The binder covered a largely helical face of its target, an oxidoreductase-like protein from Lasiosphaeriaceae (the sequence may represent one domain). This surface combined a cluster of aromatic side chains with a group of arginines and a neighbouring loop.

Target sequence: MGLLGFFGQSEADKRATEIRTGTVAPKRAERQRCWEARDGFFACLDAHEIIDPVKDEKAAGRACAKENVKFEQDCAREWVTYFKKWRVQDIRKRARLEALQAQGATKMDVNSDFAARR

Starting 93-residue minibinder: MLSEKEKKELLKEAKEKFKKKYGKDYISYKKASERLKELSNKKELTKDEMLEALGLIGFIFIRKPGKEFVIGKNIFNYMVDNNISMDEFDFDD

The two are predicted to dock like this:
């Protein structure tokens, strides 16, 4: 046996399944791994200019399969679904805000030392 | 719209109101989900109703991850518009 952790792998696999299926509420560290895996998948989507990985599932699967697998392994299924929806609306929100800013922007506040204004 | 500090204060208040109303362990998923659905069907929420919704979301999302999680566009759009990501919910109790 090359792995001392054969029981540990079996227990880790059981825990991973419980997290994926939502049978257990993940602890803070497990949630952090989920957030990190989500961010890795979304960064991959950004690099390939894919907005909606559900609608463009084949493109996302070709370009970002490894990242999506980790995301889906580290997060509950309902969380994965929610975060994919969030991504689309967050991107749309940013596009809408940019359009409104270009349409009605005032020149006095887009400049320089704004961080100290308040 | 909300600053990062305002967002954190809002979610803290939502958590505290949720715990005060229901205690840490006695609301069921079924009751929480039914209330969240009721709030989700309204066109507009009052400030107190939005705080209640955020508390229910924190409870359901974090504590009941295997259960269906559905929220209305009214609440979802508010969260997106104010950058209230699920990362912001500290509902470990």
């Amino acid at each position: 046996m090359g792995l001392l952790g054969f029981f540990g792998q079996s227990e880790a696999d059981k825990r991973a399944t419980e997290i994926r299926t939502g049978t257990v509420a993940p602890k803070r560290a497990e949630r952090q791994r989920c957030w990190e895996a989500r961010d890795g998948f979304f960064a991959c989507l950004d690099a390939h200019e894919i907005i909606d990985p559900v609608k463009d599932e084949k493109a996302a699967g070709r370009a970002c399969a490894k990242e999506n697998v980790k995301f889906e392994q580290d997060c509950a299924r309902e969380w994965v679904t929610y975060f994919k929806k969030w991504r689309v609306q967050d991107i749309r929100k940013r596009a809408r805000l940019e359009a409104l800013q270009a349409q009605g922007a005032t020149k006095m506040d887009v400049n320089s030392d704004f961080a100290a204004r308040r | 719209m909300l600053s990062e500090k305002e967002k954190k204060e809002l979610l803290k208040e939502a958590k505290e109101k949720f715990k005060k109303k229901y205690g840490k362990d006695y609301i069921s998923y079924k009751k929480a989900s039914e209330r969240l659905k009721e709030l989700s069907n309204k066109k507009e929420l009052t400030k107190d109703e939005m705080l209640e919704a955020l508390g229910l979301i924190g409870f359901i999302f974090i504590r009941k991850p295997g259960k269906e999680f559905v929220i209305g566009k009214n609440i979802f759009n508010y969260m997106v518009d104010n950058n209230i990501s699920m990362d912001e919910f500290d509902f470990d109790d």

The target's aromatic cluster comprised Trp35, Trp79, Tyr82, Phe83 and Trp86, the arginines included Arg28, Arg31 and Arg38, and the loop carried Gly22 and Ala25. All structures and binding outcomes described here were computed, and none was measured in an assay. At each step, replacements were made in the template, the best binder so far, and the variant was compared with it.

## Step 1: V80A

Introduced into the binder, V80A gave a predicted affinity that was severely compromised. Val80, in the binder's fourth helix, had packed against target Trp86, Gln89 and Lys93. Alanine kept the Trp86 contact and a backbone hydrogen bond to Lys93, but was apparently too small to fill the site. The replacement was discarded.

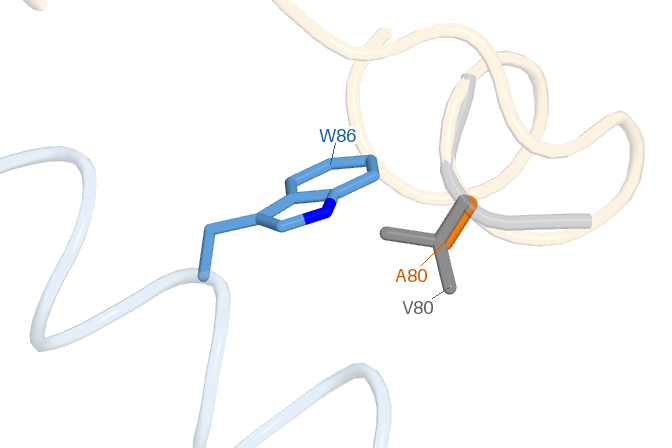
V80A beside target Trp86, with the old binder overlaid on the new pose, the old side chain gray, the new one orange and target residues blue. Each close-up shows one of several predicted models, with close polar atoms joined by dashes; the text goes by what most predictions agree on, which may be fewer bonds.

## Step 2: M79W and D92T

The M79W and D92T changes together hurt predicted binding badly. Binder Met79, in the fourth helix, had rested on target Trp86, which the bulkier tryptophan only grazed. Near the binder's C-terminus, threonine gave up the salt bridges from Asp92 to target Arg28 and Arg31. Their separate effects were unresolved, and neither was kept.

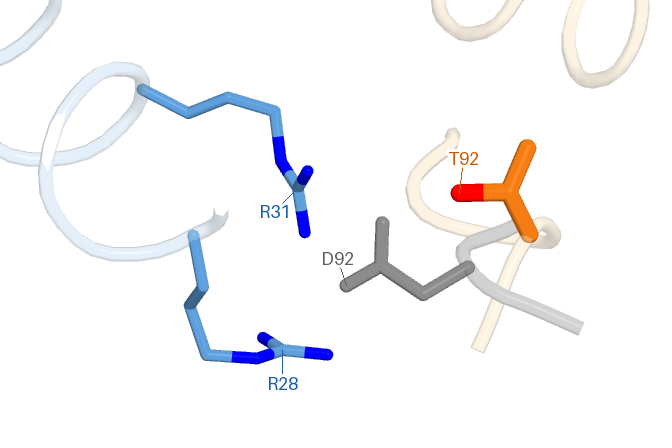
D92T with target Arg28 and Arg31.

## Step 3: D81Y and D90N

D81Y with D90N was predicted to impair binding. In the binder's fourth helix, Asp81 had formed a salt bridge with target Arg96, whereas tyrosine merely brushed Lys93 and Leu97. Binder loop residue 90 exchanged a salt bridge to target Arg28 for a hydrogen bond to Arg31. Either loss of charge may have mattered, and the pair was dropped.

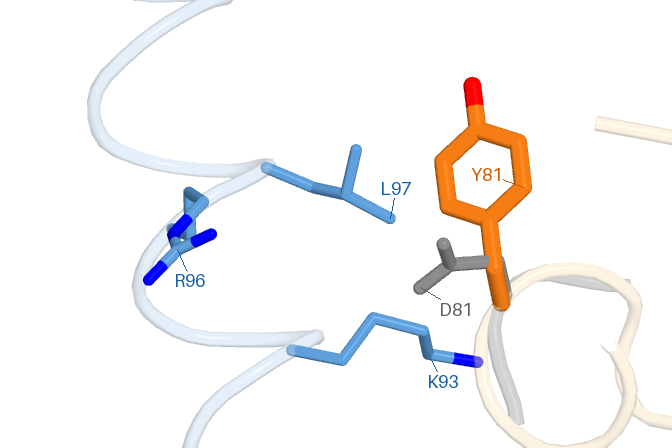
D81Y with target Lys93, Arg96 and Leu97.

## Step 4: K67Q and I84Y

For the K67Q and I84Y variant, the computed result was a large loss of binding relative to the template. Both binder loop positions were marginal: residue 67 lost a faint contact with target Glu78, and Tyr84 only skimmed target Tyr82 and Trp86. The cause may have been indirect, since binder Phe61 lost its packing and hydrogen bond with target Trp79. The template was retained.

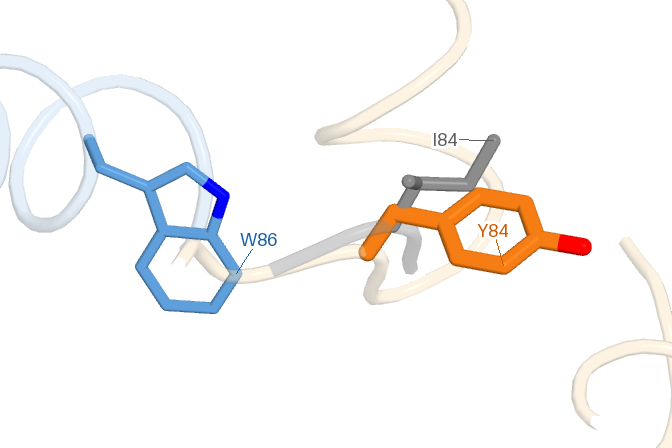
I84Y with target Trp86.

## Step 5: D92F

When D92F was introduced into the template, predicted binding held steady. Phenylalanine made no lasting contact in place of the salt bridges to target Arg28 and Arg31. Binder Asp90 picked up Arg31, perhaps compensating. The replacement was not adopted.

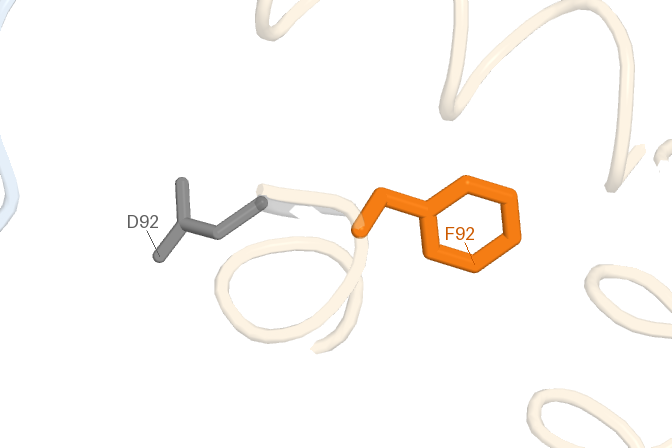
D92F, with the old binder overlaid on the new pose and no target residue near enough to draw.

## Step 6: F69Y and S85A

Together, F69Y and S85A compromised the predicted affinity. Binder loop residue Phe69 had lain against target Tyr82, but the more polar tyrosine found no stable partner. Alanine at binder loop position 85 still touched target Trp86, as serine had. The contacts pointed to position 69, although it was not tested alone. Both were discarded.

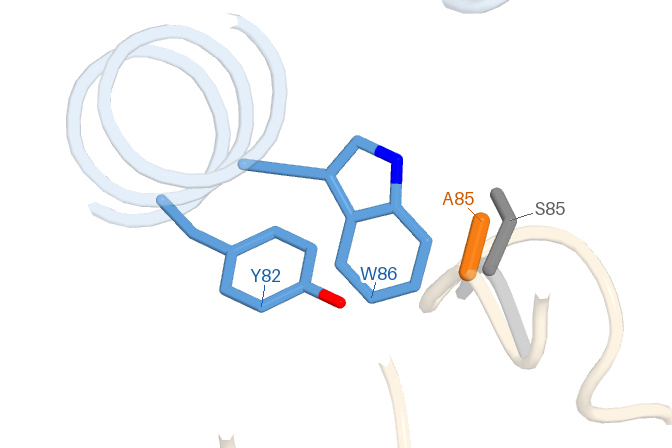
S85A with target Tyr82 and Trp86, the old binder overlaid on the new pose.

## Step 7: D87N

The D87N change was neutral for predicted binding. Binder loop residue Asp87 had packed on target Trp35 and formed a salt bridge with Arg38. Asparagine, of nearly the same shape, preserved the packing and hydrogen-bonded to Arg38, suggesting that a full charge was dispensable. Asp87 stayed in the template.

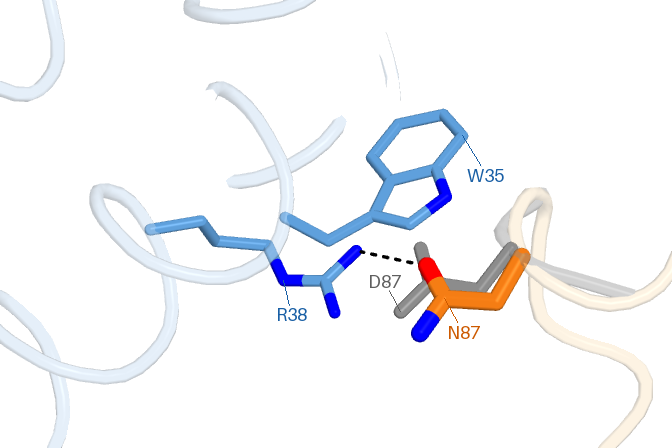
D87N with target Trp35 and Arg38, the old binder overlaid on the new pose.

## Step 8: E68K and V80I

E68K with V80I was predicted to improve binding. Binder loop residue Glu68 had scarcely reached target Glu78; lysine packed against it and removed a likely repulsion between like charges. Isoleucine kept valine's contacts with target Trp86, Gln89 and Lys93, and its extra carbon may have filled the site better. Neither could be credited alone, and both entered the template.

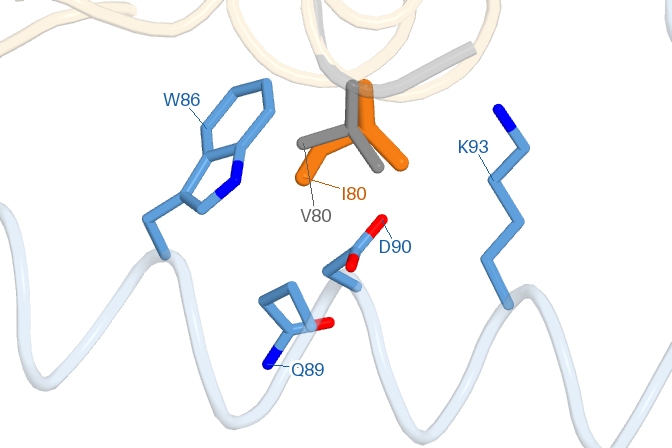
V80I with target Trp86, Gln89, Asp90 and Lys93, the old binder overlaid on the new pose.

## Step 9: F61Y and N82D

Modelled binding of the F61Y and N82D variant fell far below that of the template. Phe61, in the binder's third helix, had packed on target Trp79 and Phe83 and made a backbone hydrogen bond to Trp79. Tyrosine retained only the Trp79 packing, and the pose shifted, possibly because a hydroxyl suited the aromatic cluster poorly. Binder residue 82, in the fourth helix, also lost a slight contact with target Lys93. The pair was rejected without either being isolated.

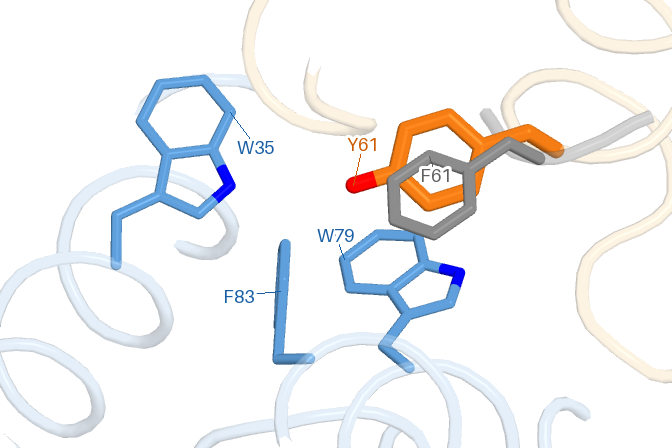
F61Y with target Trp35, Trp79 and Phe83.

## Step 10: I62Y

With I62Y in the template, predicted binding was essentially unchanged. Ile62, in the binder's third helix, had contacted target Trp79, whereas tyrosine lay against Arg31 instead. The exchange appeared to be an even one and was not carried forward.

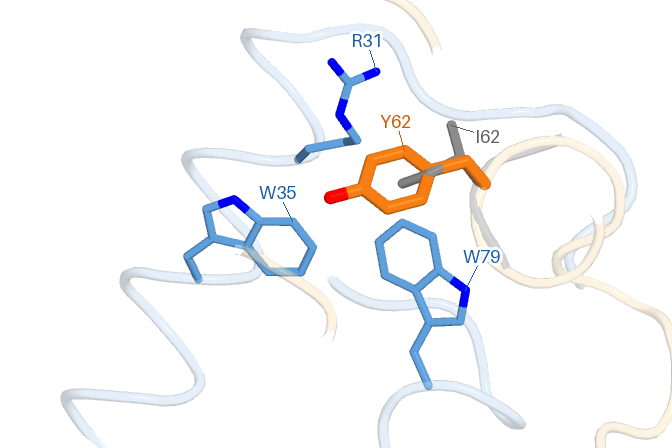
I62Y with target Arg31, Trp35 and Trp79.

## Step 11: D87Q

Introduced into the binder, D87Q lowered the expected affinity. Glutamine packed on target Trp35 and hydrogen-bonded to Arg38, but lacked the salt bridge and the Phe83 contact that Asp87 made in this template. Because asparagine had been tolerated, the added length was a likelier cause than the missing charge. Aspartate was retained.

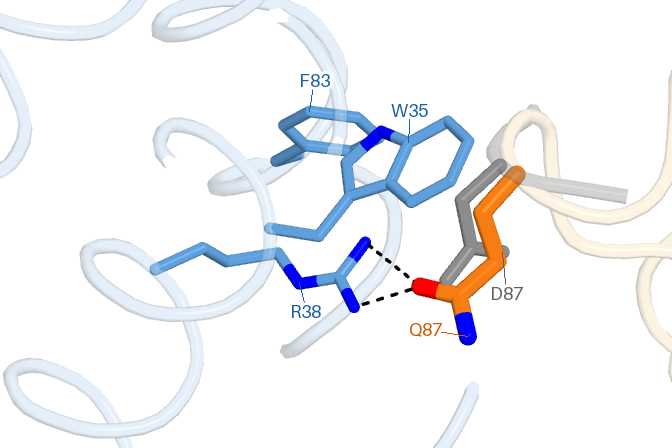
D87Q with target Trp35, Arg38 and Phe83.

## Step 12: D87I

The D87I change hurt predicted binding. Isoleucine, branched and unable to hydrogen-bond through its side chain, held none of aspartate's contacts with target Trp35, Arg38 and Phe83. Binder Asp92 also parted from target Arg28 and Arg31, suggesting that the C-terminal loop had rearranged. The variant was set aside.

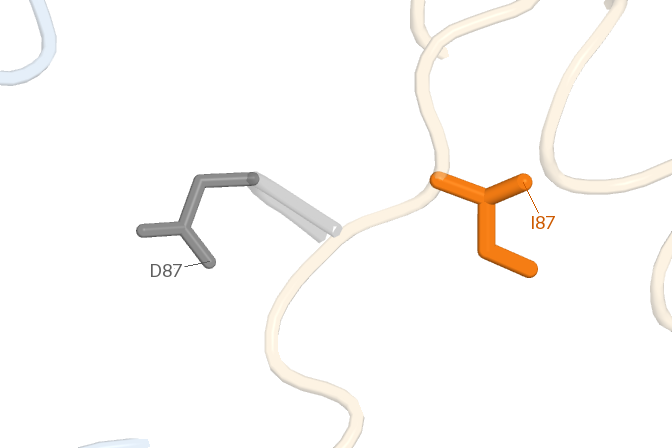
D87I, with the old binder overlaid on the new pose and no target residue near enough to draw.

## Step 13: S85L

S85L was expected to impair binding. Leucine kept the contact of binder Ser85 with target Trp86 and added one with Phe83, so the contacts did not explain the decline. The larger side chain may have crowded the loop, and it was not kept.

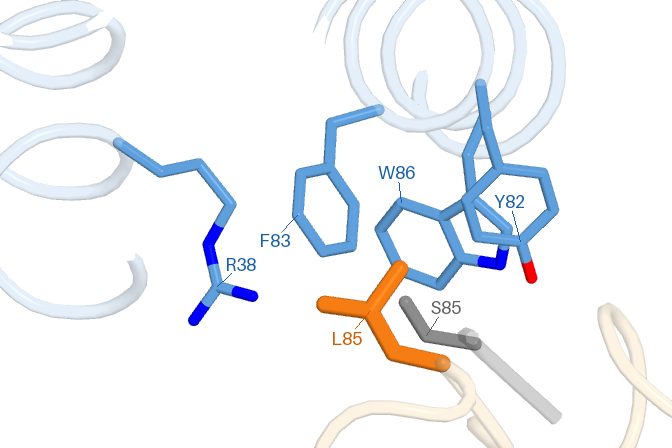
S85L with target Arg38, Tyr82, Phe83 and Trp86.

## Step 14: I62F

For the I62F variant, the predicted result was a gain in binding over the template. Binder Ile62 had packed only on target Trp79, whereas phenylalanine spanned Arg31, Trp35 and Trp79. A flat ring can lie against both tryptophan and arginine, and the absence of a hydroxyl may explain why it reached the tryptophans when tyrosine had not. Although binder Lys68 no longer packed on target Glu78, this variant became the template.

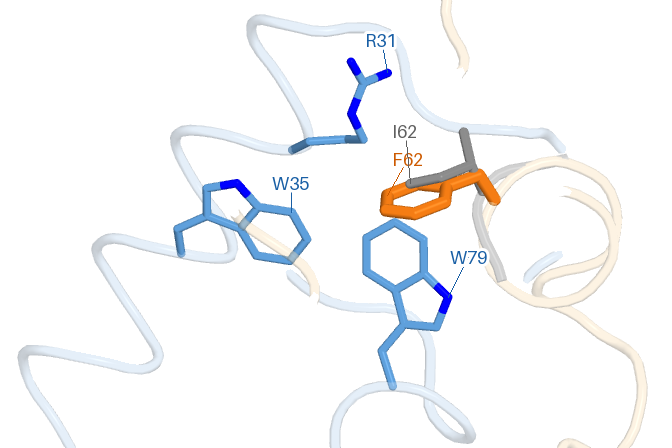
I62F with target Arg31, Trp35 and Trp79.

## Step 15: D92Y

When D92Y was introduced, modelled binding stayed level with the template. The salt bridges to target Arg28 and Arg31 gave way to a backbone hydrogen bond with Arg31. As with D92F, binder Asp90 paired with Arg31, so neighbouring acids seemed able to share this role. Asp92 remained.

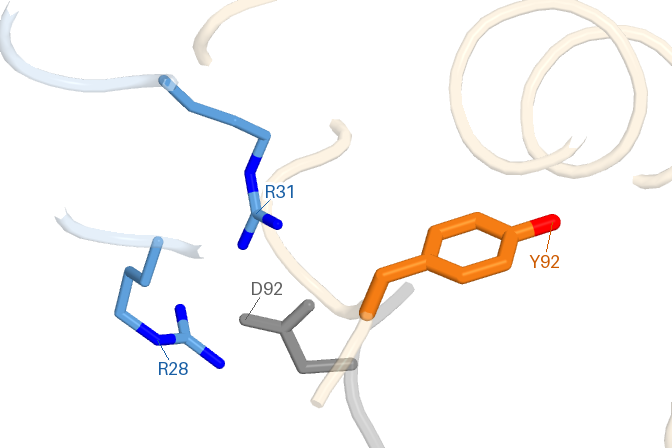
D92Y with target Arg28 and Arg31.

## Step 16: G66Y and I80E

Together, G66Y and I80E severely compromised the predicted affinity. No reliable pose emerged, leaving the new contacts unknown. Binder loop residue Gly66 had made a backbone-to-backbone hydrogen bond with target Gly22, a close approach that tyrosine might obstruct. Glutamate put a charge where binder Ile80 had packed on target Trp86, Gln89, Asp90 and Lys93. Either could have been responsible, and both were rejected.

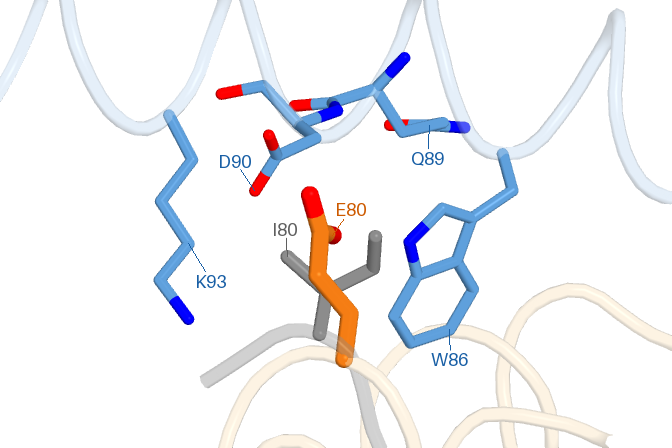
I80E with target Trp86, Gln89, Asp90 and Lys93.

## Step 17: M86L

The M86L change weakened predicted binding. Binder loop residue Met86 had reached target Tyr82 and Phe83, but leucine reached only Tyr82, and binder Phe62 lost target Trp35. Methionine's longer, flexible chain apparently fitted the rings better, and it was retained.

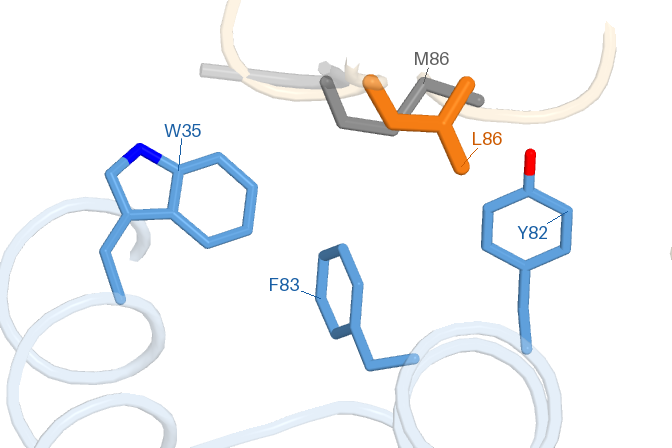
M86L with target Trp35, Tyr82 and Phe83.

## Step 18: F61L

F61L was predicted to impair binding to a large degree. Binder Phe61 had engaged target Trp79, Tyr82 and Phe83, whereas leucine touched only Trp79 and lost the backbone hydrogen bond. Binder Phe62 and Pro65 also came away from Trp79, suggesting that the phenyl ring seated this whole segment. The replacement was discarded.

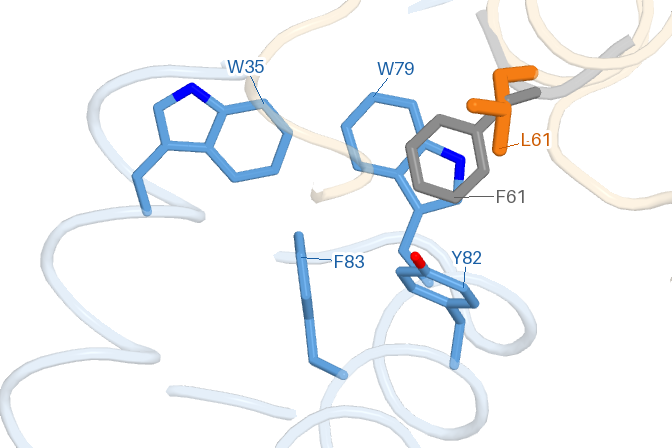
F61L with target Trp35, Trp79, Tyr82 and Phe83.

## Step 19: P65V

For the P65V variant, computed binding showed a loss relative to the template. Valine preserved the contacts of binder loop residue Pro65 with target Gly22, Ala25 and Trp79 and added Pro26, so local packing offered no explanation. Proline's rigidity may have held the loop in shape, and it was kept.

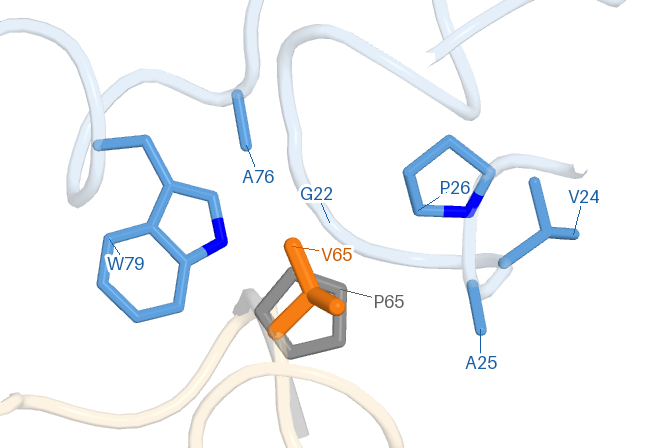
P65V with target Gly22, Val24, Ala25, Pro26, Ala76 and Trp79.

## The final design and the target's preferences

The best design came from step 14 and carried I62F, E68K and V80I. It was predicted to bind far better than the starting binder, with a confidently modelled interface.

Final sequence: MLSEKEKKELLKEAKEKFKKKYGKDYISYKKASERLKELSNKKELTKDEMLEALGLIGFIFFRKPGKKFVIGKNIFNYMIDNNISMDEFDFDD

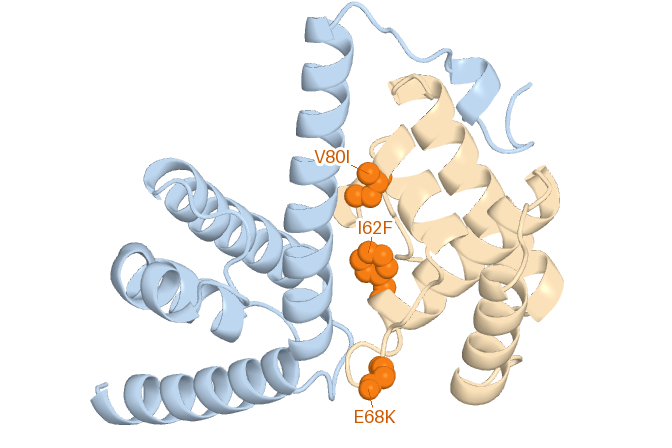
The final complex, with the target pale blue, the binder pale orange and the side chains that differ from the start shown as orange spheres.

The predictions favored close, nonpolar packing on the target's aromatic cluster. That meant phenylalanine at binder position 61 against target Trp79, Tyr82 and Phe83, phenylalanine at 62 across Arg31, Trp35 and Trp79, and methionine at 86 on Tyr82 and Phe83. Binder position 80, facing target Trp86, Gln89 and Lys93, suited a branched hydrophobic residue.

Among the binder's other loop positions, they favored proline at 65, serine over leucine at 85, and a short polar residue, aspartate or asparagine, at 87 beside target Trp35 and Arg38. Support for binder Gly66, Lys68, Phe69 and Met79, and for isoleucine over valine at 80, came only from paired replacements. Position 92 tolerated the loss of its charge, perhaps because another acid was nearby.

The predictions argued against shrinking binder residues 61 or 80, substituting leucine at 86, or placing a longer or hydrophobic side chain at 87. Added contacts were not sufficient in themselves, as S85L and P65V both gained contacts yet lost predicted affinity.